# A nanobody against a RelE/ParE family toxin

The starting design was a nanobody that set its three binding loops, CDR1 to CDR3, against the helices and a strand of its target, a type II toxin-antitoxin system RelE/ParE family toxin from Flavobacteriaceae. All structures and outcomes here were computed, and none was checked by experiment.

Target sequence: MSNYRISIEEDAKFDIAEGYDWYSKISEKVSDSFLVQIKKTIEYLEQDPFLFQLIYKNYRQVPVKKFPFVIIYKVETQSVKIYRVFPTKMDPSSKFKILRN

Starting nanobody: EVQLVESGGGVVQPGRSLRLSCAASGFTSILDTTHWVRQAPGKGLEWIGNINFIGYTHYNPSLKSLVTISRDDSTNTLYLQMNSLRAEDTAIYYCARTKDVGAPNYNPEYFPYWGKGTLVTVSS

A model of the two together, with the target as the first chain:
């Protein structure tokens, strides 16, 4: 019934592009699969953005299937804002430093 | 309901440039891939190119040097910049939308969502 409107911050687009470009050095099949999984994860947030826990202030994170990345987002009135896409291995203090702003 | 509306068509002299716009009137997903397609008089559909949700573009190799696709994310408006126009570029230009992540060499016959088109006439 009610889907959330998605917006993707420029920093998140840059993060996704960096991952895509890195995987494209392996093969276009892998980089395309990465992009498919990013899209599928975001589409899930359109329907149910509250499933994943808060990690820092009002930021939430959701893992990207098959790839070692997490998507960092916030839920606002009838919308979901995608802020960053970080490697899963990034330590929490580094993530909090970037998200502080 | 979503409608795609192309604009910017008209009569233009050979060798000139033209920029077309495609706007959505209504709610659209920013995750969709958006395409430009054209149809010259008496000809079939010719895929021009697309742009995916992270801003990467793919082009028909035969048109790659003549066209540039871009998008203004703040207005969700798609653009087609065409340079060095020739009489054979006379066509109806459409924007179209698909749910995939986008790849080169799409067959436009499968595209599910279309605008109504804008006419470009290249004439001296």
């Amino acid at each position: 019934m009610s889907n959330y409107r998605i917006s993707i911050e420029e920093d998140a687009k840059f993060d996704i592009a960096e991952g895509y470009d890195w995987y494209s050095k392996i093969s276009e099949k892998v980089s395309d699969s990465f992009l498919v999984q990013i899209k599928k994860t975001i589409e899930y947030l359109e329907q149910d953005p509250f499933l994943f826990q808060l990690i820092y202030k009002n930021y939430r994170q959701v893992p990207v299937k098959k790839f070692p990345f997490v998507i960092i987002y916030k839920v606002e009135t009838q919308s979901v804002k995608i802020y960053r896409v970080f490697p899963t291995k990034m330590d929490p203090s580094s993530k909090f430093k970037i998200l502080r702003n | 309901e979503v409608q795609l509306v192309e604009s910017g068509g008209g009569v233009v002299q050979p060798g000139r440039s033209l920029r077309l716009s495609c706007a959505a009137s209504g709610f659209t997903s920013i995750l969709d891939t958006t395409h430009w397609v054209r149809q010259a008089p008496g000809k079939g559909l010719e895929w021009i190119g697309n742009i995916n949700f992270i801003g990467y573009t793919h082009y028909n190799p035969s048109l790659k040097s003549l066209v540039t696709i871009s998008r203004d994310d703040s207005t969700n408006t798609l653009y087609l910049q065409m340079n060095s126009l020739r009489a054979e570029d006379t066509a109806i230009y459409y924007c179209a939308r698909t749910k995939d992540v986008g790849a080169p060499n799409y067959n436009p016959e499968y595209f599910p969502y279309w605008g109504k088109g804008t006419l470009v006439t290249v004439s001296s």

Residues were numbered sequentially along each chain, without an antibody scheme. In CDR1, Ile30 lay along the target's strand, while Leu31 met target Lys39, Ile42 and Glu43. In CDR2, Phe53 and Ile54 covered a hydrophobic patch that included target Ile8, Ile16 and Leu35, and Tyr56 reached target Tyr20 and Asp21. In CDR3, Val101 rested on target Leu35, Val36 and Lys39.

1. The replacements L31F in CDR1 and N52Q and R56-forming Y56R in CDR2 were together favored by the calculation over the starting design. Phe31 kept the leucine's partners and added target Ile8. Gln52, like the asparagine, grazed target Leu35, and now also brushed Tyr20. Arg56 stayed against target Tyr20 and exchanged the tyrosine's hydrogen bond to Asp21 for a salt bridge. Fuller packing and charge pairing may both have helped, but their shares could not be separated. This variant became the running best.

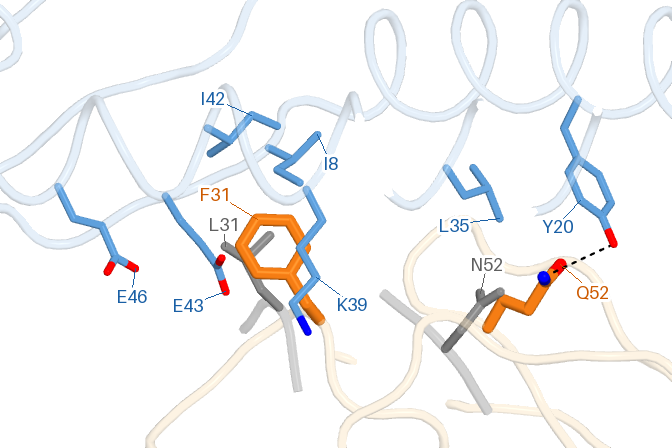
L31F and N52Q, with old side chains in gray, new ones in orange, and target residues including Ile8, Tyr20, Leu35 and Ile42 in blue. Each close-up shows one of several predicted models, with close polar atoms joined by dashes; the discussion ignores those that don't recur across predictions.

2. V101I, in CDR3, was strongly disfavored by the calculation. Isoleucine kept target Leu35 and Val36 but touched Asp32 in place of Lys39. The added carbon may have fitted poorly against this helix, bringing a nonpolar group up to an acid. Valine stayed.

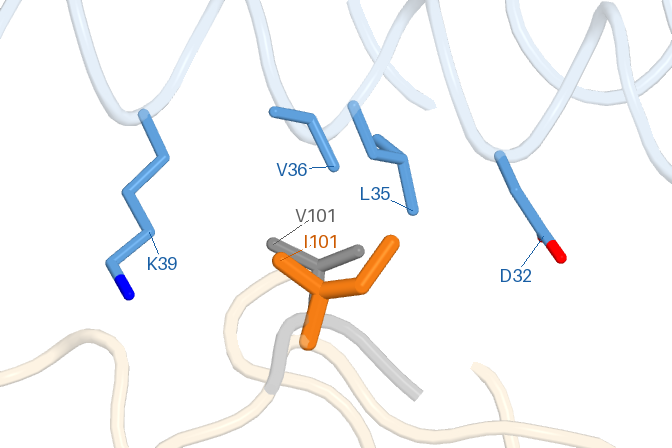
V101I beside target Asp32, Leu35, Val36 and Lys39.

3. V101P and P104S, both in CDR3, were predicted to be advantageous. Pro101 preserved the valine's contacts with target Leu35, Val36 and Lys39. Where Pro104 had leaned on target Glu28, Ser104 made side-chain and backbone hydrogen bonds with target Asp32. The backbone of binder Ala103 also bonded to that aspartate, and binder Tyr106 to target Glu28. Moving the proline plausibly reshaped the loop to suit these acids, though neither replacement was tried alone. Both entered the running best.

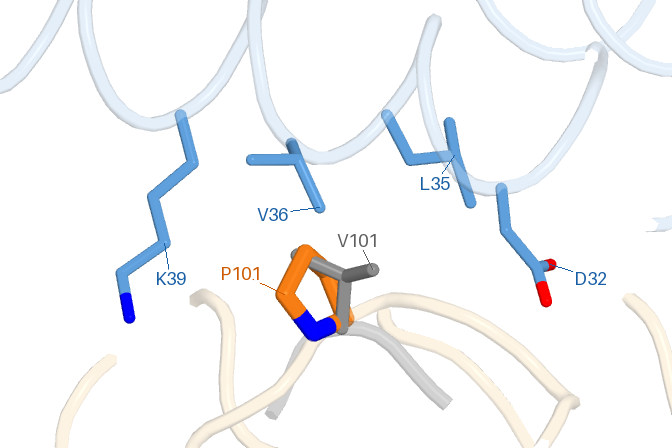
V101P beside target Asp32, Leu35, Val36 and Lys39.

4. A variant combining Q52F and R56G in CDR2 with Y106H in CDR3 was predicted to be very damaging. In the running best, Gln52 hydrogen-bonded to target Tyr20, whereas phenylalanine offered only packing, against Tyr20 and Leu35. Gly56 gave up the arginine's packing and salt bridge, and His106 merely skimmed target Glu28, the tyrosine's bonding partner. Any of these losses could have mattered, and the variant was dropped.

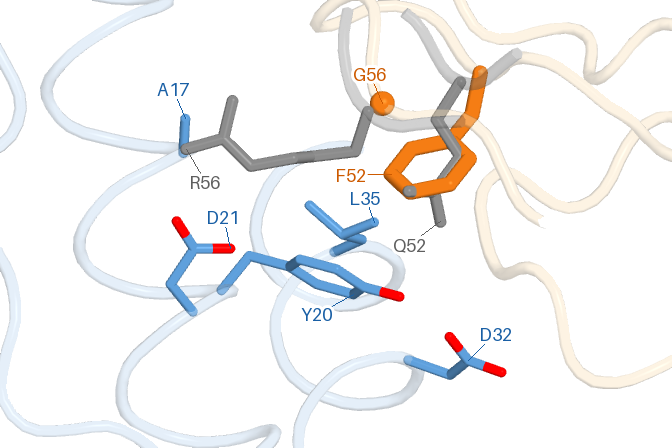
Q52F and R56G near target Tyr20, Asp21 and Leu35.

5. I54V in CDR2, with D100L and A103K in CDR3, was heavily disfavored by the calculation. Ile54 had been nestled among target Ile16, Ala17, Tyr20 and Leu35, Asp100 had brushed target Val36, and the Ala103 backbone had bonded to target Asp32. The variant could not be placed reliably on the target, so there were no new contacts to interpret and no single replacement to blame. None was kept.

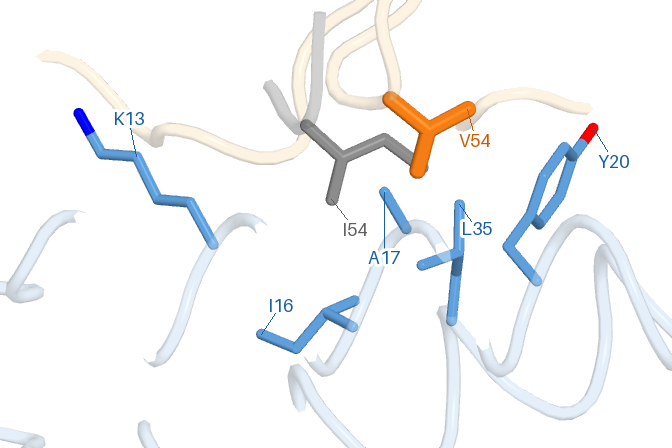
I54V with target Lys13, Ile16, Ala17, Tyr20 and Leu35.

6. The calculation of a variant with F31M in CDR1 and I54L in CDR2 strongly disfavored it. Met31 touched target Ile38 and Lys39 but missed Ile8 and Ile42, which the ring had covered. Leu54 kept the isoleucine's partners, although neighboring Phe53 left target Leu35. A new salt bridge from the binder's own Asp32 to target Lys39 apparently did not make up for the disturbed packing. The running best stood.

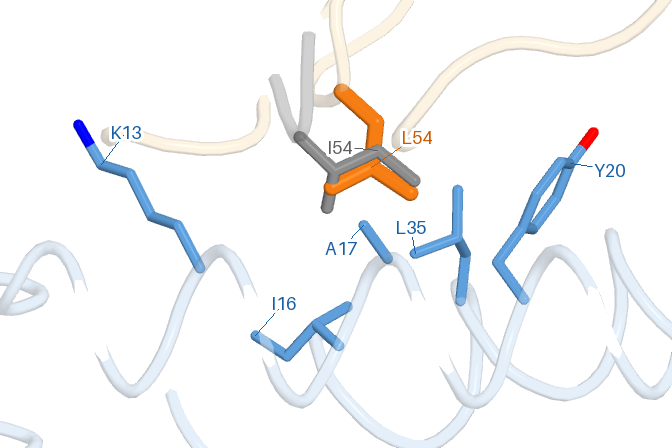
I54L among target Ile16, Ala17, Tyr20 and Leu35.

7. T33P in CDR1 and H58N in CDR2 were predicted to be severely damaging and were set aside. Position 33 had no stable contact with either side chain. His58 had hydrogen-bonded to target Tyr20; the shorter asparagine did not, and binder Gln52 lost its hold on that tyrosine too. This may explain the result, although the proline could also have strained CDR1.

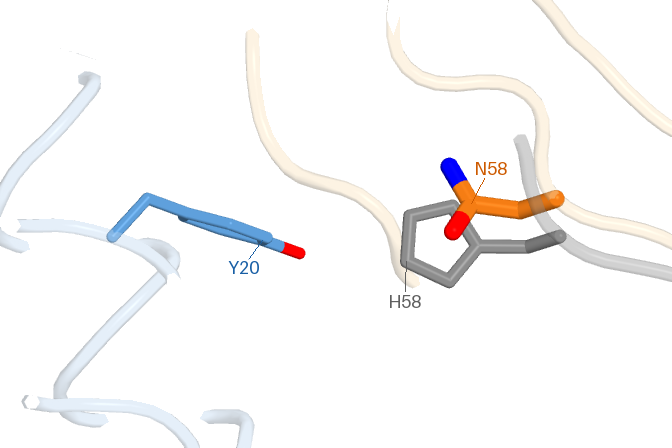
H58N next to target Tyr20.

8. H58V, alone in CDR2, was strongly disfavored by the calculation. The valine side chain could not hydrogen-bond to target Tyr20 and found no other lasting contact. Binder Phe31, Phe53 and Ile54 also lost their respective contacts with target Ile8, Ile16 and Tyr20. The histidine, which stayed, thus seemed to help seat the wider interface.

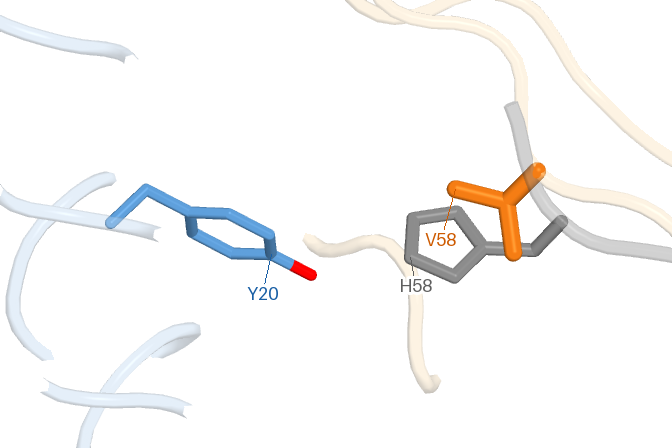
H58V next to target Tyr20.

9. D100L, this time by itself in CDR3, was predicted to be damaging. The aspartate had only grazed target Val36, and leucine only grazed target Lys39. However, binder Ser104 lost its hydrogen bonds with target Asp32, and Phe53 slipped off target Ile16. The cost was probably indirect, through the shape of the loop, and Asp100 was retained.

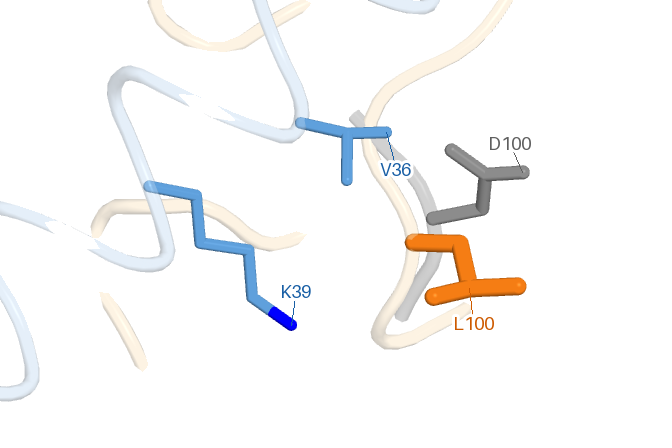
D100L near target Val36 and Lys39.

10. F53R, in CDR2, was predicted to be highly damaging. The phenylalanine had lain against target Ile8, Ile16 and Leu35, and with arginine no dependable arrangement of the complex emerged. A charged group would be costly to bury among these aliphatic side chains, which was the likely reason. Phe53 remained.

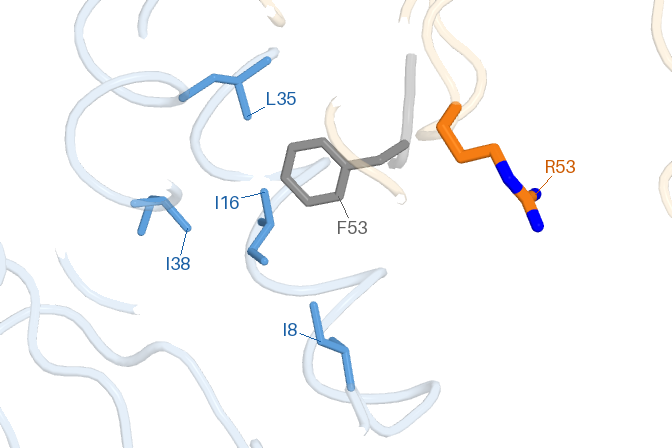
F53R with target Ile8, Ile16, Leu35 and Ile38.

11. R56F, also in CDR2, was sharply disfavored by the calculation and was discarded. The ring lay against target Ala17 and Tyr20 but could not replace the arginine's salt bridge to Asp21. Binder Gln52 also came away from target Tyr20. Packing alone appeared insufficient at a position facing an acid.

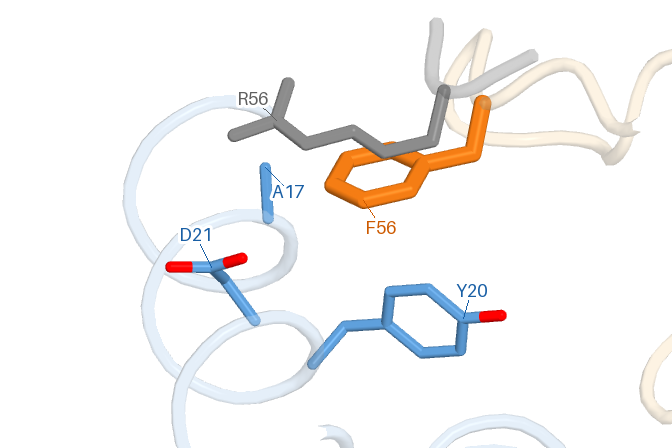
R56F beside target Ala17, Tyr20 and Asp21.

12. The CDR2 replacement H58L was predicted to be very damaging. Leucine made only glancing contact with target Tyr20, where histidine had formed a hydrogen bond, and binder Gln52 no longer packed against that ring. Together with the valine result, this suggested that an aliphatic side chain could not stand in for the polar ring. The running best was unchanged.

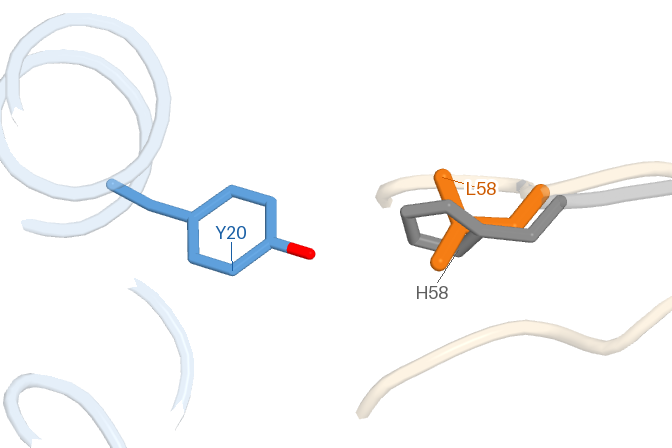
H58L next to target Tyr20.

13. I54Y, in CDR2, was disfavored by the calculation. Tyrosine kept target Ile16, Ala17 and Leu35 but reached Lys13 instead of Tyr20. Binder Gln52 also lost target Tyr20, and Phe31 lost target Ile8. The larger side chain may have nudged the loops out of position, and isoleucine stayed.

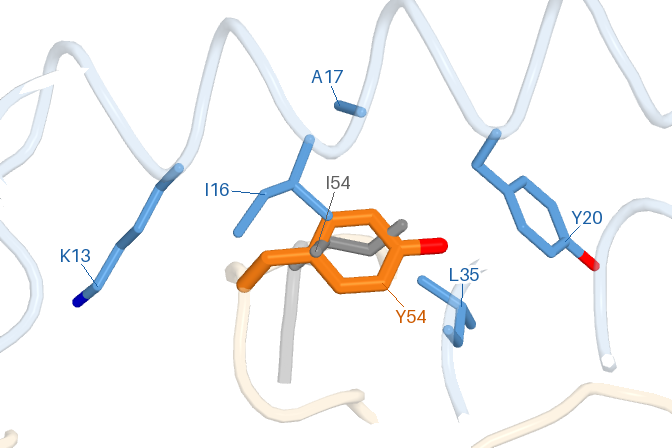
I54Y among target Lys13, Ile16, Ala17, Tyr20 and Leu35.

14. I30P, in CDR1, was predicted to be advantageous. Proline sat against Ile6 and Ile8 of the target's strand just as isoleucine had, so the contacts did not explain the gain. One possibility was that its ring held the backbone in a suitable shape. Pro30 joined the running best.

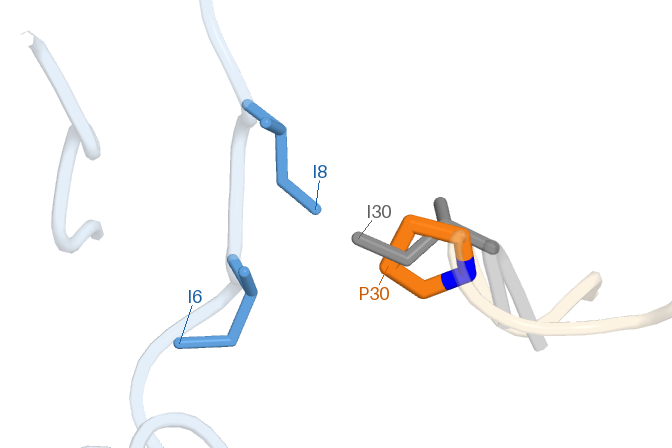
I30P beside target Ile6 and Ile8.

15. Y106R, in CDR3, was favored by the calculation. The tyrosine's earlier hydrogen bond to target Glu28 was no longer a stable feature of the running best, whereas arginine formed a salt bridge with that glutamate. A long, positively charged side chain presumably suited the acid better, and it was carried forward.

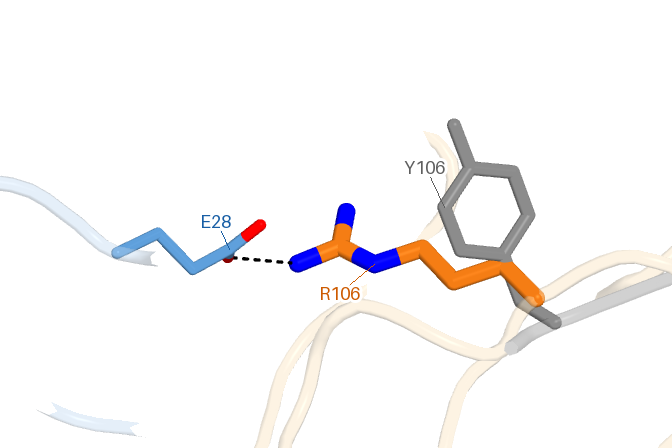
Y106R beside target Glu28.

16. F31L in CDR1, with Q52N and R56Y in CDR2, was strongly disfavored by the calculation. These replacements restored the starting residues. Leu31 lost target Ile8, Asn52 lost target Tyr20, and Tyr56 made a hydrogen bond to target Asp21 in place of the salt bridge. Farther away, binder Arg106 parted from target Glu28. Phe31, Gln52 and Arg56 therefore still seemed important as a group, and they were kept.

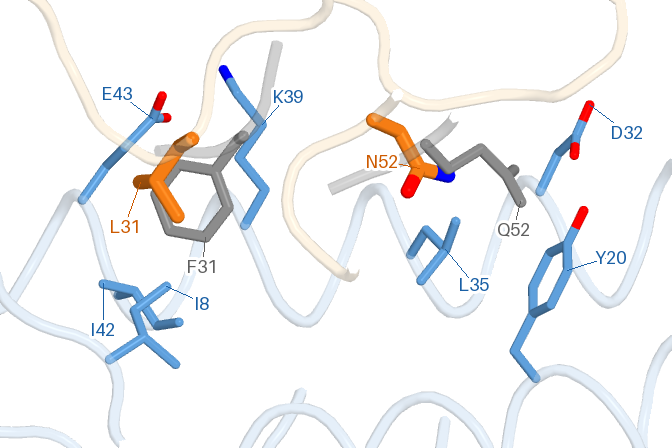
F31L and Q52N with target Ile8, Tyr20, Leu35, Lys39 and Ile42.

The best design overall was variant 15, carrying I30P, L31F, N52Q, Y56R, V101P, P104S and Y106R. The calculation favored it over the start by a wide margin, and its interface was predicted with confidence.

Final nanobody: EVQLVESGGGVVQPGRSLRLSCAASGFTSPFDTTHWVRQAPGKGLEWIGNIQFIGRTHYNPSLKSLVTISRDDSTNTLYLQMNSLRAEDTAIYYCARTKDPGASNRNPEYFPYWGKGTLVTVSS

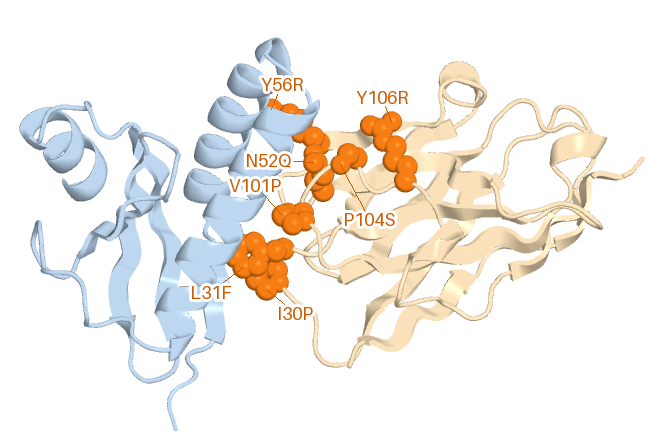
The whole final complex, with the target in pale blue, the binder in pale orange and the side chains that differ from the start as orange spheres.

Against this target, the predictions favored a closely fitted hydrophobic center. Binder Phe31, Phe53 and Ile54 covered the surface formed by target Ile8, Ile16, Leu35 and Ile42, with compact prolines at 30 against the strand and at 101 against the helix. Around that center they favored matched polar partners: Gln52 and His58 for target Tyr20, Ser104 and the Ala103 backbone for target Asp32, and arginines at 56 and 106 for target Asp21 and Glu28. The support for Phe31, Gln52, Pro101 and Ser104 came only from combined replacements.

The predictions argued against arginine at binder position 53, the extra bulk of tyrosine at 54 or isoleucine at 101, and nonpolar substitutes for Arg56 or His58. They also favored keeping Asp100 over leucine, although it scarcely met the target.